Antibody recognition of an ArsR/SmtB family transcription factor

This site posed a problem of mixed chemistry. A glutamate and an arginine sat side by side on a helix, with histidines, sulfur-containing side chains and further charges around them. A binder had to satisfy opposite charges at close range while also covering nonpolar surface. The target was an ArsR/SmtB family transcription factor from Pseudomonadota, and the binder an antibody Fv. All structures were generated by modelling, and all binding effects were predicted from them rather than measured.

Target sequence: MNLEQQAQTVSDLLKTLGNPTRLLILCILAERGEMCVTHLHAHLPTSLSQPALSQHLAKMRSEGILTHRQDTQKMYYKISDDKTLRLMQALHDIFCANHGENDEHTNH

Starting Fv: VH: EVQLVESGGGLVQPGGSLRLSCAASGFTFSSYRMSWVRQAPGKGLEWVASIFIFLGLTDYADSVKGRFTISADTSKNTAYLQMNSLRAEDTAVYYCARVELGNMGLGLWGQGTLVTVSS VL: DIQMTQSPSSLSASVGDRVTITCRASQDIDRFLAWYQQKPGKAPKLLIYSASTLQSGVPSRFSGSGSGTDFTLTISSLQPEDFATYYCQQNVLFPWTFGQGTKVEIK

Structure prediction before any mutation:
């Protein structure tokens, strides 16, 4: 893969992660592991509809970030991309260092 | 050694305030969710609050919502529980516990700190 | 809120007995159930997570089973050190909730 193709691949990943809803989904799945859509939805803002959640999940699955399986009437998702996990860890390391300094005031 | 040490418990009158601390050592504090769980004398376990330190996400039991605030200071590897408008029913041993990554179990517990709310 | 109901509330058994404790959730919690042991005057200790996975350092006589709403903790051969109160806990949805506890007494 030449440099131009590598830059495009990284750019596409960053665009996917540059959505607050998708970032939150990835954080929940990283912490909790594989989850069914109903339980995952319950951890997300009430303004997010289940069809909208399904669209985010489908997008991340089509891009190889998530994998899914069906078990009877439930659809399960988990993170399958190691690069995404490592990038999430890097974001945590960069931004989490400041949470303790502004915890109460930042949350308002 | 990996451990959690609670402090800040004591006797307080109804309507008063108290701040509990949970000092963590031996692990990467900022990577975890931390929880407070309480146990009234002779009673079972009750989850109180949790914080996912990575994103600063907090959750509370209905019985304490609006009165208690969970927070964390990553520079001190310490979680806090600010308890305001205390009531007699808040009397309990308060434990902090670390939520294990990937499995959500409370795998590491402190020894607890007693809070007594009495006139 | 998800209610967790344990059965029995207490039991007495002899060393070497097989002990079974059940836990029922008021709604589907998938595998997100943990079991804890608490001895008098001590903090709880995690035994089982994800319904059936044994925590590191926990003796193999402990096992867990179930998914959805019905769960079981089994002690295959009760030992004197297993005198304790046992709690189940769901950790799928907030507020996280515990069962009321099962006190196991050894004769």
């Amino acid at each position: 893969m030449n440099l131009e193709q590598q830059a495009q691949t990284v750019s596409d990943l960053l665009k996917t992660l540059g959505n607050p809803t998708r970032l939150l989904i990835l954080c929940i799945l990283a912490e909790r592991g594989e989850m069914c859509v109903t339980h995952l939805h319950a951890h997300l803002p009430t303004s997010l509809s289940q069809p909208a959640l399904s669209q985010h999940l489908a997008k991340m699955r089509s891009e190889g970030i998530l994998t899914h399986r069906q078990d009877t009437q439930k659809m399960y998702y988990k993170i399958s991309d190691d690069k995404t996990l490592r990038l999430m860890q890097a974001l945590h390391d960069i931004f989490c260092a400041n949470h303790g300094e502004n915890d109460e005031h930042t949350n308002h | 050694e990996v451990q959690l040490v609670e402090s800040g418990g004591g006797l307080v009158q109804p309507g008063g305030s108290l701040r509990l601390s949970c000092a963590a050592s031996g692990f990467t504090f900022s990577s975890y969710r931390m929880s407070w769980v309480r146990q009234a004398p002779g009673k079972g376990l009750e989850w109180v609050a949790s914080i996912f330190i990575f994103l600063g996400l907090t959750d509370y039991a209905d019985s304490v919502k609006g009165r208690f605030t969970i927070s964390a200071d990553t520079s001190k590897n310490t979680a806090y529980l600010q308890m305001n408008s205390l009531r007699a029913e808040d009397t309990a041993v308060y434990y902090c516990a670390r939520v294990e990554l990937g499995n959500m179990g409370l795998g590491l517990w402190g020894q607890g700190t007693l809070v007594t709310v009495s006139s | 809120d998800i209610q967790m109901t344990q059965s029995p509330s207490s039991l007495s058994a002899s060393v070497g007995d097989r002990v079974t404790i059940t836990c029922r959730a008021s709604q589907d919690i998938d595998r997100f159930l943990a079991w804890y042991q608490q001895k008098p005057g001590k903090a709880p200790k995690l035994l089982i997570y994800s319904a059936s996975t044994l925590q590191s350092g926990v003796p193999s006589r402990f096992s867990g089973s179930g998914s959805g709403t019905d769960f079981t903790l089994t002690i295959s051969s009760l030992q004197p050190e297993d005198f304790a109160t046992y709690y189940c806990q769901q950790n799928v949805l907030f507020p996280w909730t515990f069962g009321q506890g099962t006190k196991v007494e050894i004769k």

Numbering runs sequentially along each chain, without an antibody scheme. Binder residues are marked VH or VL, and unmarked residues belong to the target. Initially, VH lay against Cys27, Glu31 and His92, VL reached His39, His43, Lys74 and Tyr76, and both met Arg32. A script chose the mutations, and each variant was compared with the baseline, the best design up to that point.

(1) When VH R33E, VL R31Q and VL F32M were introduced, predicted binding declined sharply. The variant could not be placed reliably on the target. VH Arg33 had formed a salt bridge with Glu31, so the charge reversal plausibly turned attraction into repulsion, even with Arg32 nearby. VL Arg31 had hydrogen-bonded to the Glu34 backbone and may also have been missed.

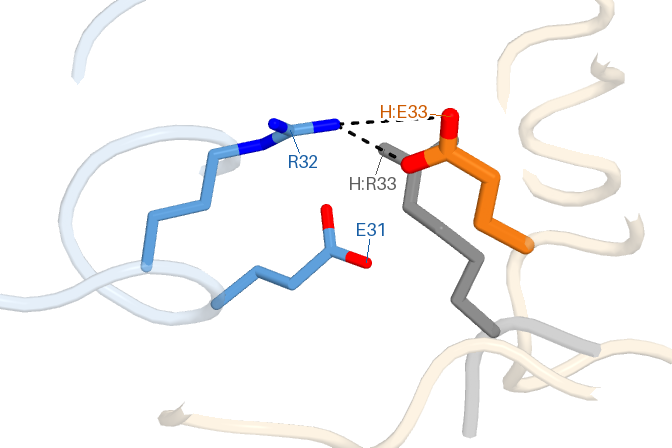
VH R33E beside Glu31 and Arg32, with the old side chain gray, the new one orange and target residues blue. Throughout, dashed lines are the polar contacts of just the one model drawn; some don't hold up in repeat predictions, and the text doesn't count them.

(2) The variant with VH F54H, VL L93A and VL W96E was expected to bind far more weakly than the baseline. No dependable binding geometry emerged. VH Phe54, in CDR-H2, had rested against Cys27, Leu91 and His92, a largely nonpolar patch that may suit histidine poorly. The VL residues had only grazed the target, although replacing a tryptophan with an acid could have disturbed the Fv itself.

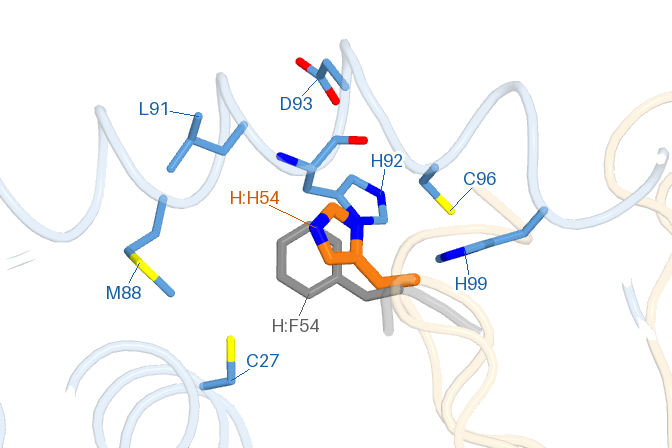
VH F54H, laid onto the baseline pose, near Cys27, Leu91 and His92.

(3) With VH F52Y, VH L55V and VL I29V, the variant was predicted to outperform the baseline. VH Tyr52 preserved the contacts with Cys27 and Glu31, and VH Val55 touched Leu24 as well as Cys27. VL Val29 gave up a faint contact with His39. As the Fv repositioned, VH Ser30 hydrogen-bonded to the Cys96 backbone and VL Leu93 settled against His39. The gain seemed to reflect better overall seating, and all three mutations were carried forward.

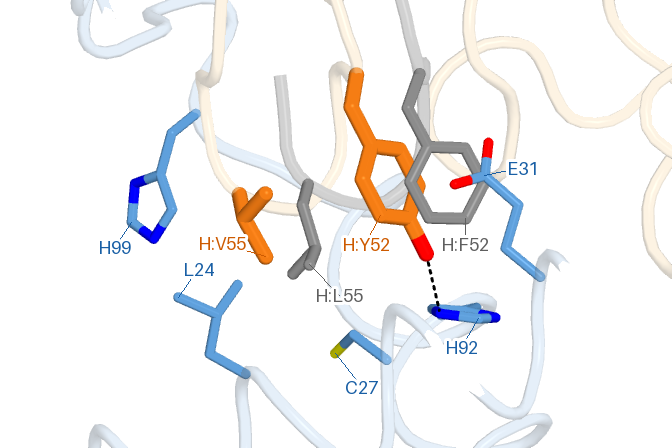
VH F52Y and L55V near Leu24, Cys27 and Glu31.

(4) For VH G105P, VL V29I and VL F32W, the computed affinity worsened. VL Trp32 leaned on Arg32, whereas the phenylalanine had covered Met35, and VL Ile29 just reached His39. The Fv moved, separating VH Tyr52 from Glu31, VH Val55 from Cys27 and VH Ser30 from the Cys96 backbone. VH position 105 had no lasting contact in either form, but proline may have constrained CDR-H3 unfavorably. The baseline stood.

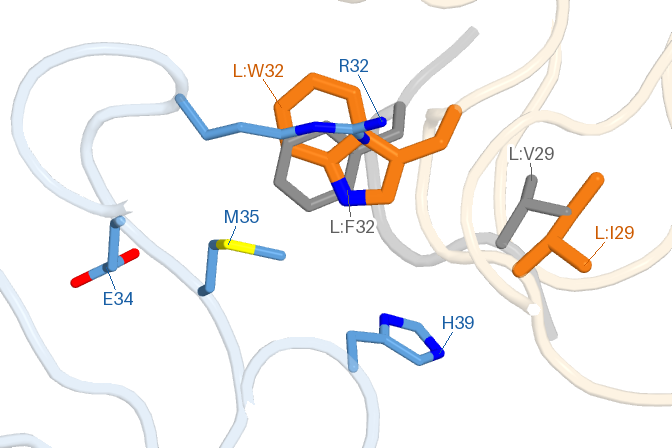
VL F32W and V29I near Arg32, Met35 and His39.

(5) Relative to the baseline, VH F54S, VH M104V and VL R31N gave far weaker predicted binding. The complex could not be modelled with confidence. VH Phe54 had covered Cys27 and His92, VH Met104 had lain along Glu31 and Arg32, and VL Arg31 had bonded to the Glu34 backbone. Every replacement was shorter, so lost reach and surface were plausible causes.

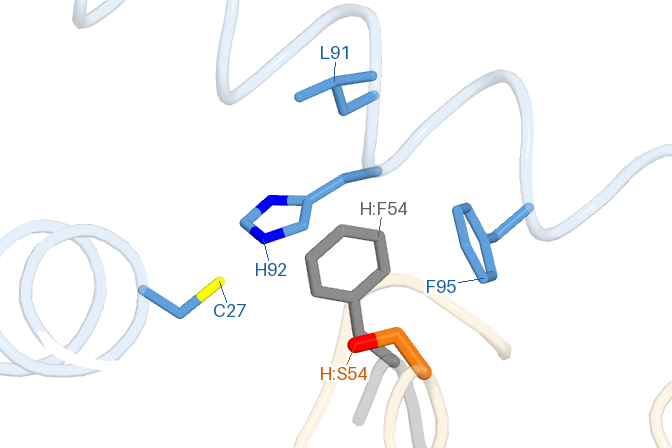
VH F54S, laid onto the baseline pose, near Cys27, Leu91 and His92.

(6) After VH L57A, VH D59N and VL V29L, modelled binding deteriorated. These positions were peripheral: VH Leu57 had brushed Leu24, VH position 59 stayed clear of the target, and VL Leu29 only skimmed His39. The cost appeared indirect. In the altered orientation, VH Val55 left Cys27, VL Phe94 left His43, and VL Asp30 lost its hydrogen bond to Tyr76.

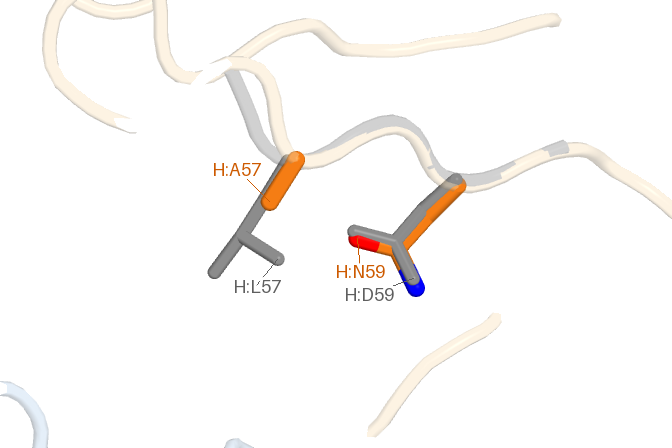
VH L57A and D59N, with the baseline laid onto the new pose and no target residue close enough to draw.

(7) When VH M104G, VL V29I and VL R31K were introduced, predicted binding held about steady. VH Gly104 surrendered most of the contact with Glu31 and Arg32, VL Lys31 did not reproduce the bond to Glu34, and VH Ser30 lost its bond to Cys96. New hydrogen bonds may have compensated, joining the backbones of VH Asn103 and Glu31 and linking VL Asn91 to Arg32. The baseline was unchanged.

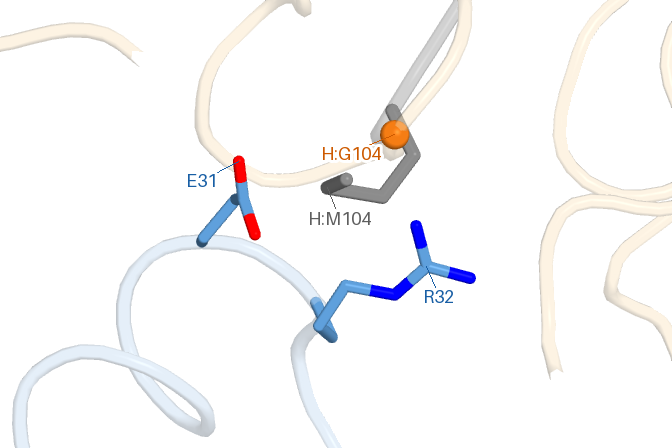
VH M104G beside Glu31 and Arg32.

(8) The variant with VH Y52L, VL V29I and VL F32W was expected to bind more tightly than the baseline. VL Trp32 now spanned Arg32 and Met35, a fitting role for a broad ring that can accommodate both a cation and a thioether. VH Leu52 kept Glu31 but released Cys27, as did VH Val55. In the new orientation, VL Asp30 formed a salt bridge with Lys74, the VL Val92 backbone bonded to Arg32, and VL Leu93 moved from His39 to Ala42. Variant 4 had shared both VL mutations, so their effect apparently depended on the accompanying VH change. This variant became the baseline.

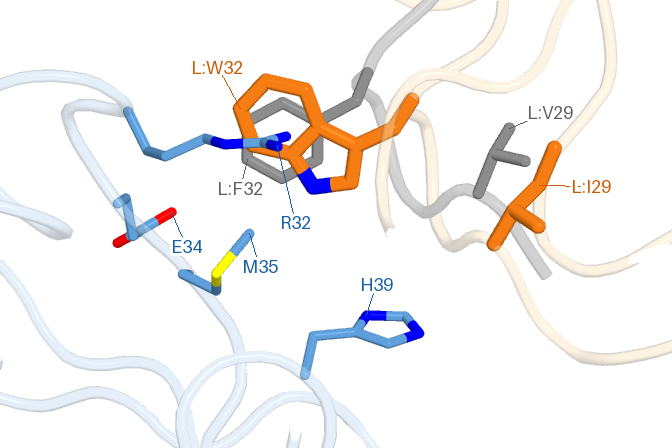
VL F32W and V29I alongside Arg32, Met35 and His39.

(9) With VH S30R, VH L101R and VL I29K, the variant was predicted to fall far behind the baseline. Its placement was uncertain. VH Ser30 had bonded to His92 through its backbone, while the other positions had made little or no contact. The old contacts therefore explained little, although three added positive charges may have been hard to accommodate.

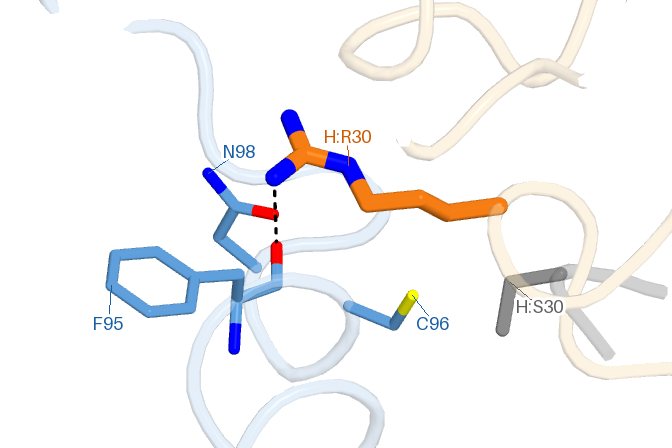
VH S30R near Phe95, Cys96 and Asn98.

(10) For VH S31A, VL N91Y and VL L93M, the computed affinity worsened greatly. No credible complex was obtained. VH Ser31 had been marginal, but in CDR-L3 the VL Asn91 backbone had bonded to Arg32 and VL Leu93 had rested on Ala42. A bulky tyrosine may have displaced this loop, though its effect was not isolated.

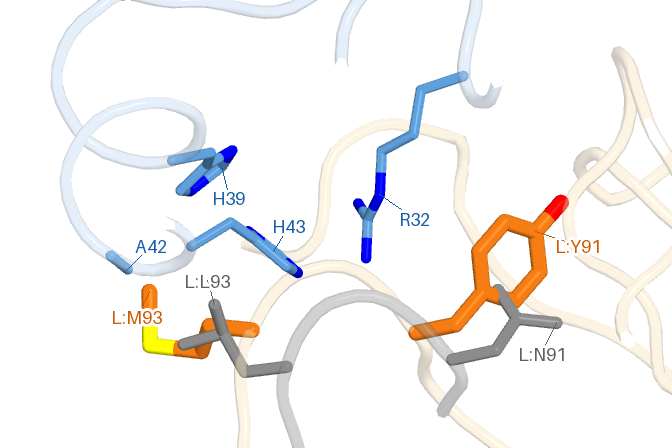
VL L93M and N91Y near Arg32, His39, Ala42 and His43.

(11) Relative to the baseline, VH R33N, VH M104Q and VL W32E gave far weaker predicted binding. The arrangement of the partners was left in doubt. The mutations removed the charge that VH Arg33 had offered Glu31, made VH position 104 more polar, and took away the ring covering Arg32 and Met35. Offering Arg32 an acid evidently did not make up for these changes.

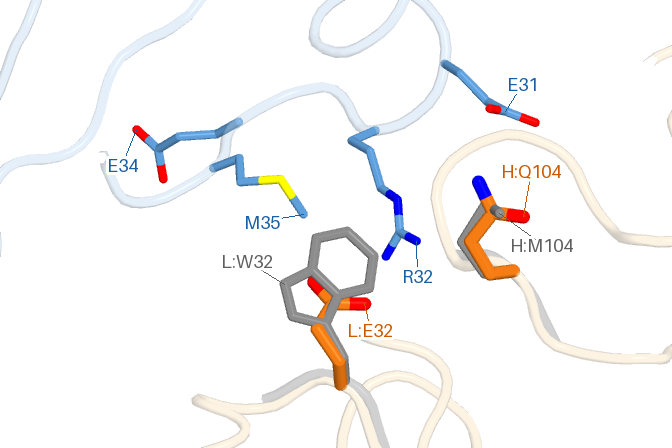
VH M104Q and VL W32E, laid onto the baseline pose, near Glu31, Arg32, Glu34 and Met35.

(12) After VH S30R, VL D28E and VL I29E, modelled binding deteriorated severely. VH Arg30 nevertheless kept the backbone bond to His92 and added a salt bridge with Asp93. VL Glu28 retained the bridge to Lys74 but lost the backbone bond to His39, while VL Trp32 left Met35 and VL Leu93 exchanged Ala42 for His39. These changes hardly explained so large a decline. A polar acid may have been a poor substitute for VL Ile29 in supporting CDR-L1.

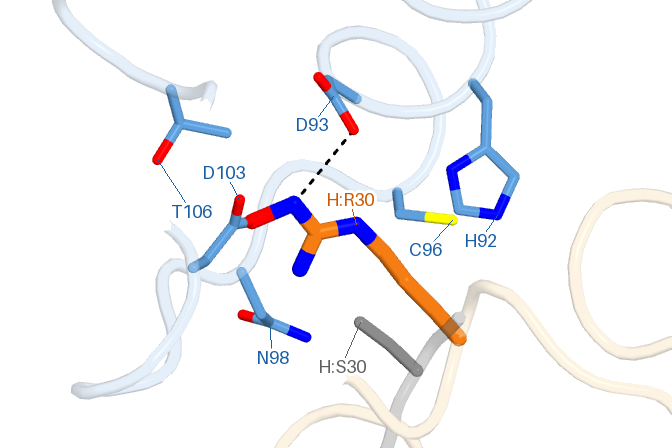
VH S30R near His92, Asp93 and Cys96.

(13) When VH L52F, VH L101P and VL W32F were introduced, predicted binding declined. VH Phe52 met Glu31 as leucine had, and VH Pro101 approached it only lightly. The smaller VL Phe32 merely grazed Arg32, Glu34 and Met35. The Fv shifted, bringing VL Phe94 onto His43 but breaking the VL Asp30 bridge to Lys74. A looser hold by CDR-L1 was one reasonable explanation.

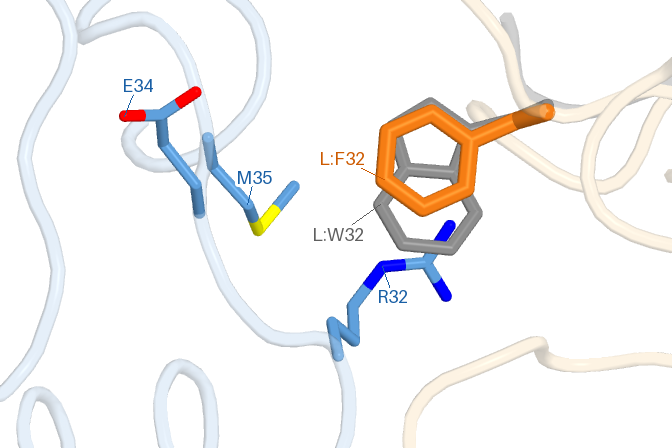
VL W32F near Arg32, Glu34 and Met35.

(14) The variant with VH L52K, VL V92Q and VL L93T was expected to bind far more weakly than the baseline. It had no well-defined binding mode, even though lysine might have paired with Glu31. VL Val92 had touched His39 and bonded through its backbone to Arg32 and His43, and VL Leu93 had covered Ala42. Making all three side chains polar probably sacrificed useful nonpolar contact.

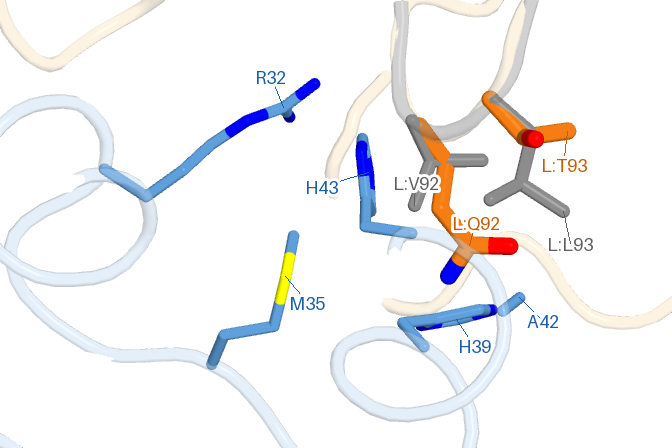
VL V92Q and L93T, laid onto the baseline pose, near Arg32, His39, Ala42 and His43.

(15) With VH I53L, VL I29S and VL N91D, the baseline was predicted to remain the better binder. VH position 53 still just reached Cys96, and VL Asp91 kept the backbone bond to Arg32 without forming a salt bridge. VL Ser29 withdrew from His39. As the Fv moved, backbone bonds from VL Asp28 to His39 and VL Val92 to Arg32 disappeared, and VL Trp32 left Met35. Serine may have braced CDR-L1 less well than isoleucine.

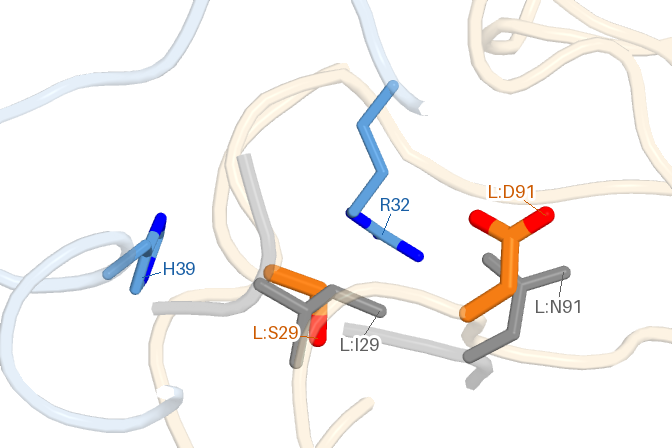
VL N91D and I29S near Arg32 and His39.

(16) For VH Y32K, VH F54W and VL N91Y, the computed affinity worsened greatly. No trustworthy orientation was found. VH Tyr32 had made no persistent contact, whereas VH Phe54 had fitted against His92 and Cys96 and the VL Asn91 backbone had bonded to Arg32. Larger rings could have crowded either site. VL N91Y had also been present in variant 10, which strengthened the suspicion against it.

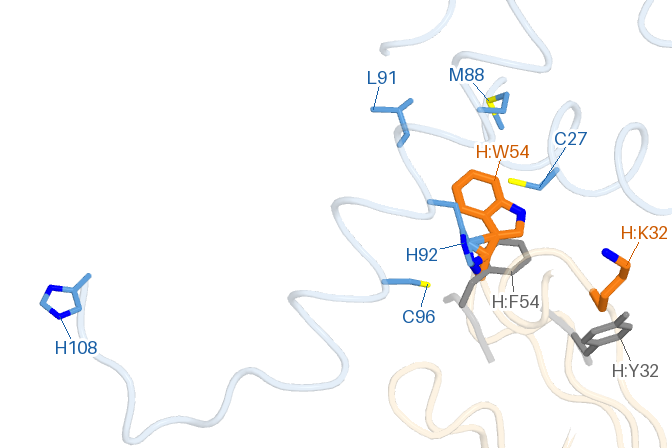
VH F54W and Y32K near Cys27, His92 and Cys96.

(17) Relative to the baseline, VH S31Q, VH M104G and VL W32F gave weaker predicted binding. VH Gln31 gained a hydrogen bond to Gln89 and contact with His92, and VL Phe32 still covered Arg32 and Met35. However, VH Gly104 offered little surface to Glu31 and Arg32. The Fv also reoriented, so that VH Leu52 left Glu31, VL Leu93 left Ala42 and VL Val92 lost its bond to Arg32. These losses apparently outweighed the new VH contacts.

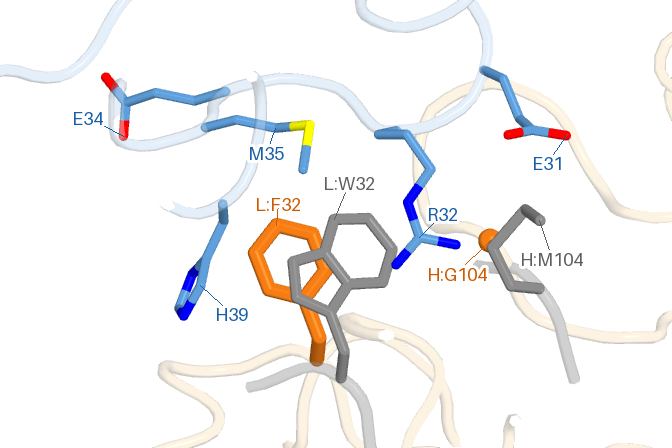
VL W32F and VH M104G near Glu31, Arg32 and Met35.

(18) After VH G56L, VH L101I and VL I29V, modelled binding improved. VH Leu56 lay against His99, in a target loop that glycine had not engaged. VH Ile101 lightly touched Ala30 and Glu31, VL Val29 still skimmed His39, and VL Leu93 added contact with that histidine. Extending the nonpolar surface while preserving the existing interface probably accounted for the gain, though no mutation was tested alone. All three were retained.

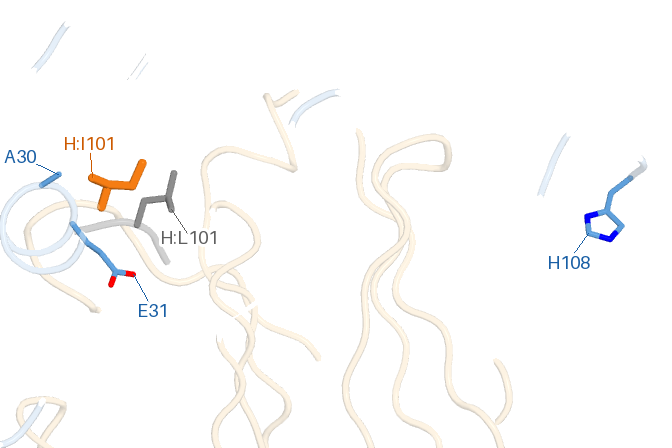
VH L101I near Ala30 and Glu31.

Variant 18 was the best design overall, carrying VH F52L, L55V, G56L and L101I with VL I29V and F32W. It was predicted to bind far better than the starting Fv, although its modelled interface was only moderately certain.

Final Fv: VH: EVQLVESGGGLVQPGGSLRLSCAASGFTFSSYRMSWVRQAPGKGLEWVASILIFVLLTDYADSVKGRFTISADTSKNTAYLQMNSLRAEDTAVYYCARVEIGNMGLGLWGQGTLVTVSS VL: DIQMTQSPSSLSASVGDRVTITCRASQDVDRWLAWYQQKPGKAPKLLIYSASTLQSGVPSRFSGSGSGTDFTLTISSLQPEDFATYYCQQNVLFPWTFGQGTKVEIK

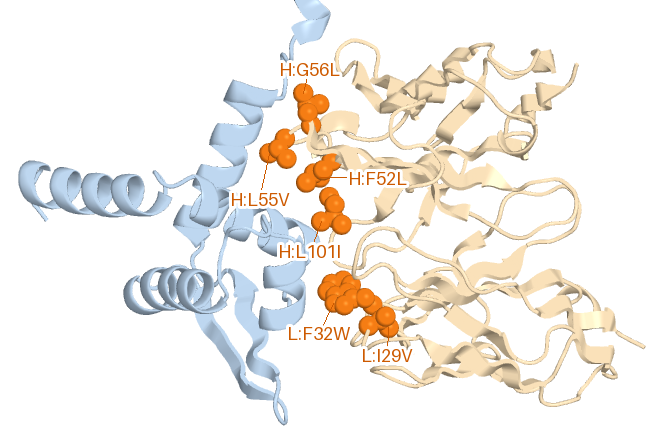
The final complex, with the target pale blue, the binder pale orange and side chains differing from the start as orange spheres.

The predictions favored an interface centered on Glu31 and Arg32. Glu31 was served by a cation at VH 33, leucine at VH 52 and a backbone bond from VH Gly102. Arg32 was served by tryptophan at VL 32, which also covered Met35, and by the backbone of compact residues at VL 91 and 92. VH Met104 lay across both charged residues, but was dispensable in one setting.

Around this center, the models favored phenylalanine at VH 54 against Cys27 and His92, leucine at VH 56 against His99, and aliphatic side chains at VL 92 and 93 against His39 and Ala42. Aspartates at VL 28 and 30 complemented Lys74, with the latter also engaging Tyr76. Valine or isoleucine suited VL 29.

Because mutations came in groups, the cautions were inferences. The predictions argued against removing the charge at VH 33, replacing VH Phe54, placing tyrosine at VL 91, introducing proline into CDR-H3, or making the aliphatic positions of the VL loops polar. An added salt bridge or hydrogen bond did not ensure better predicted binding, and the gains came from mostly nonpolar adjustments that preserved the polar anchors.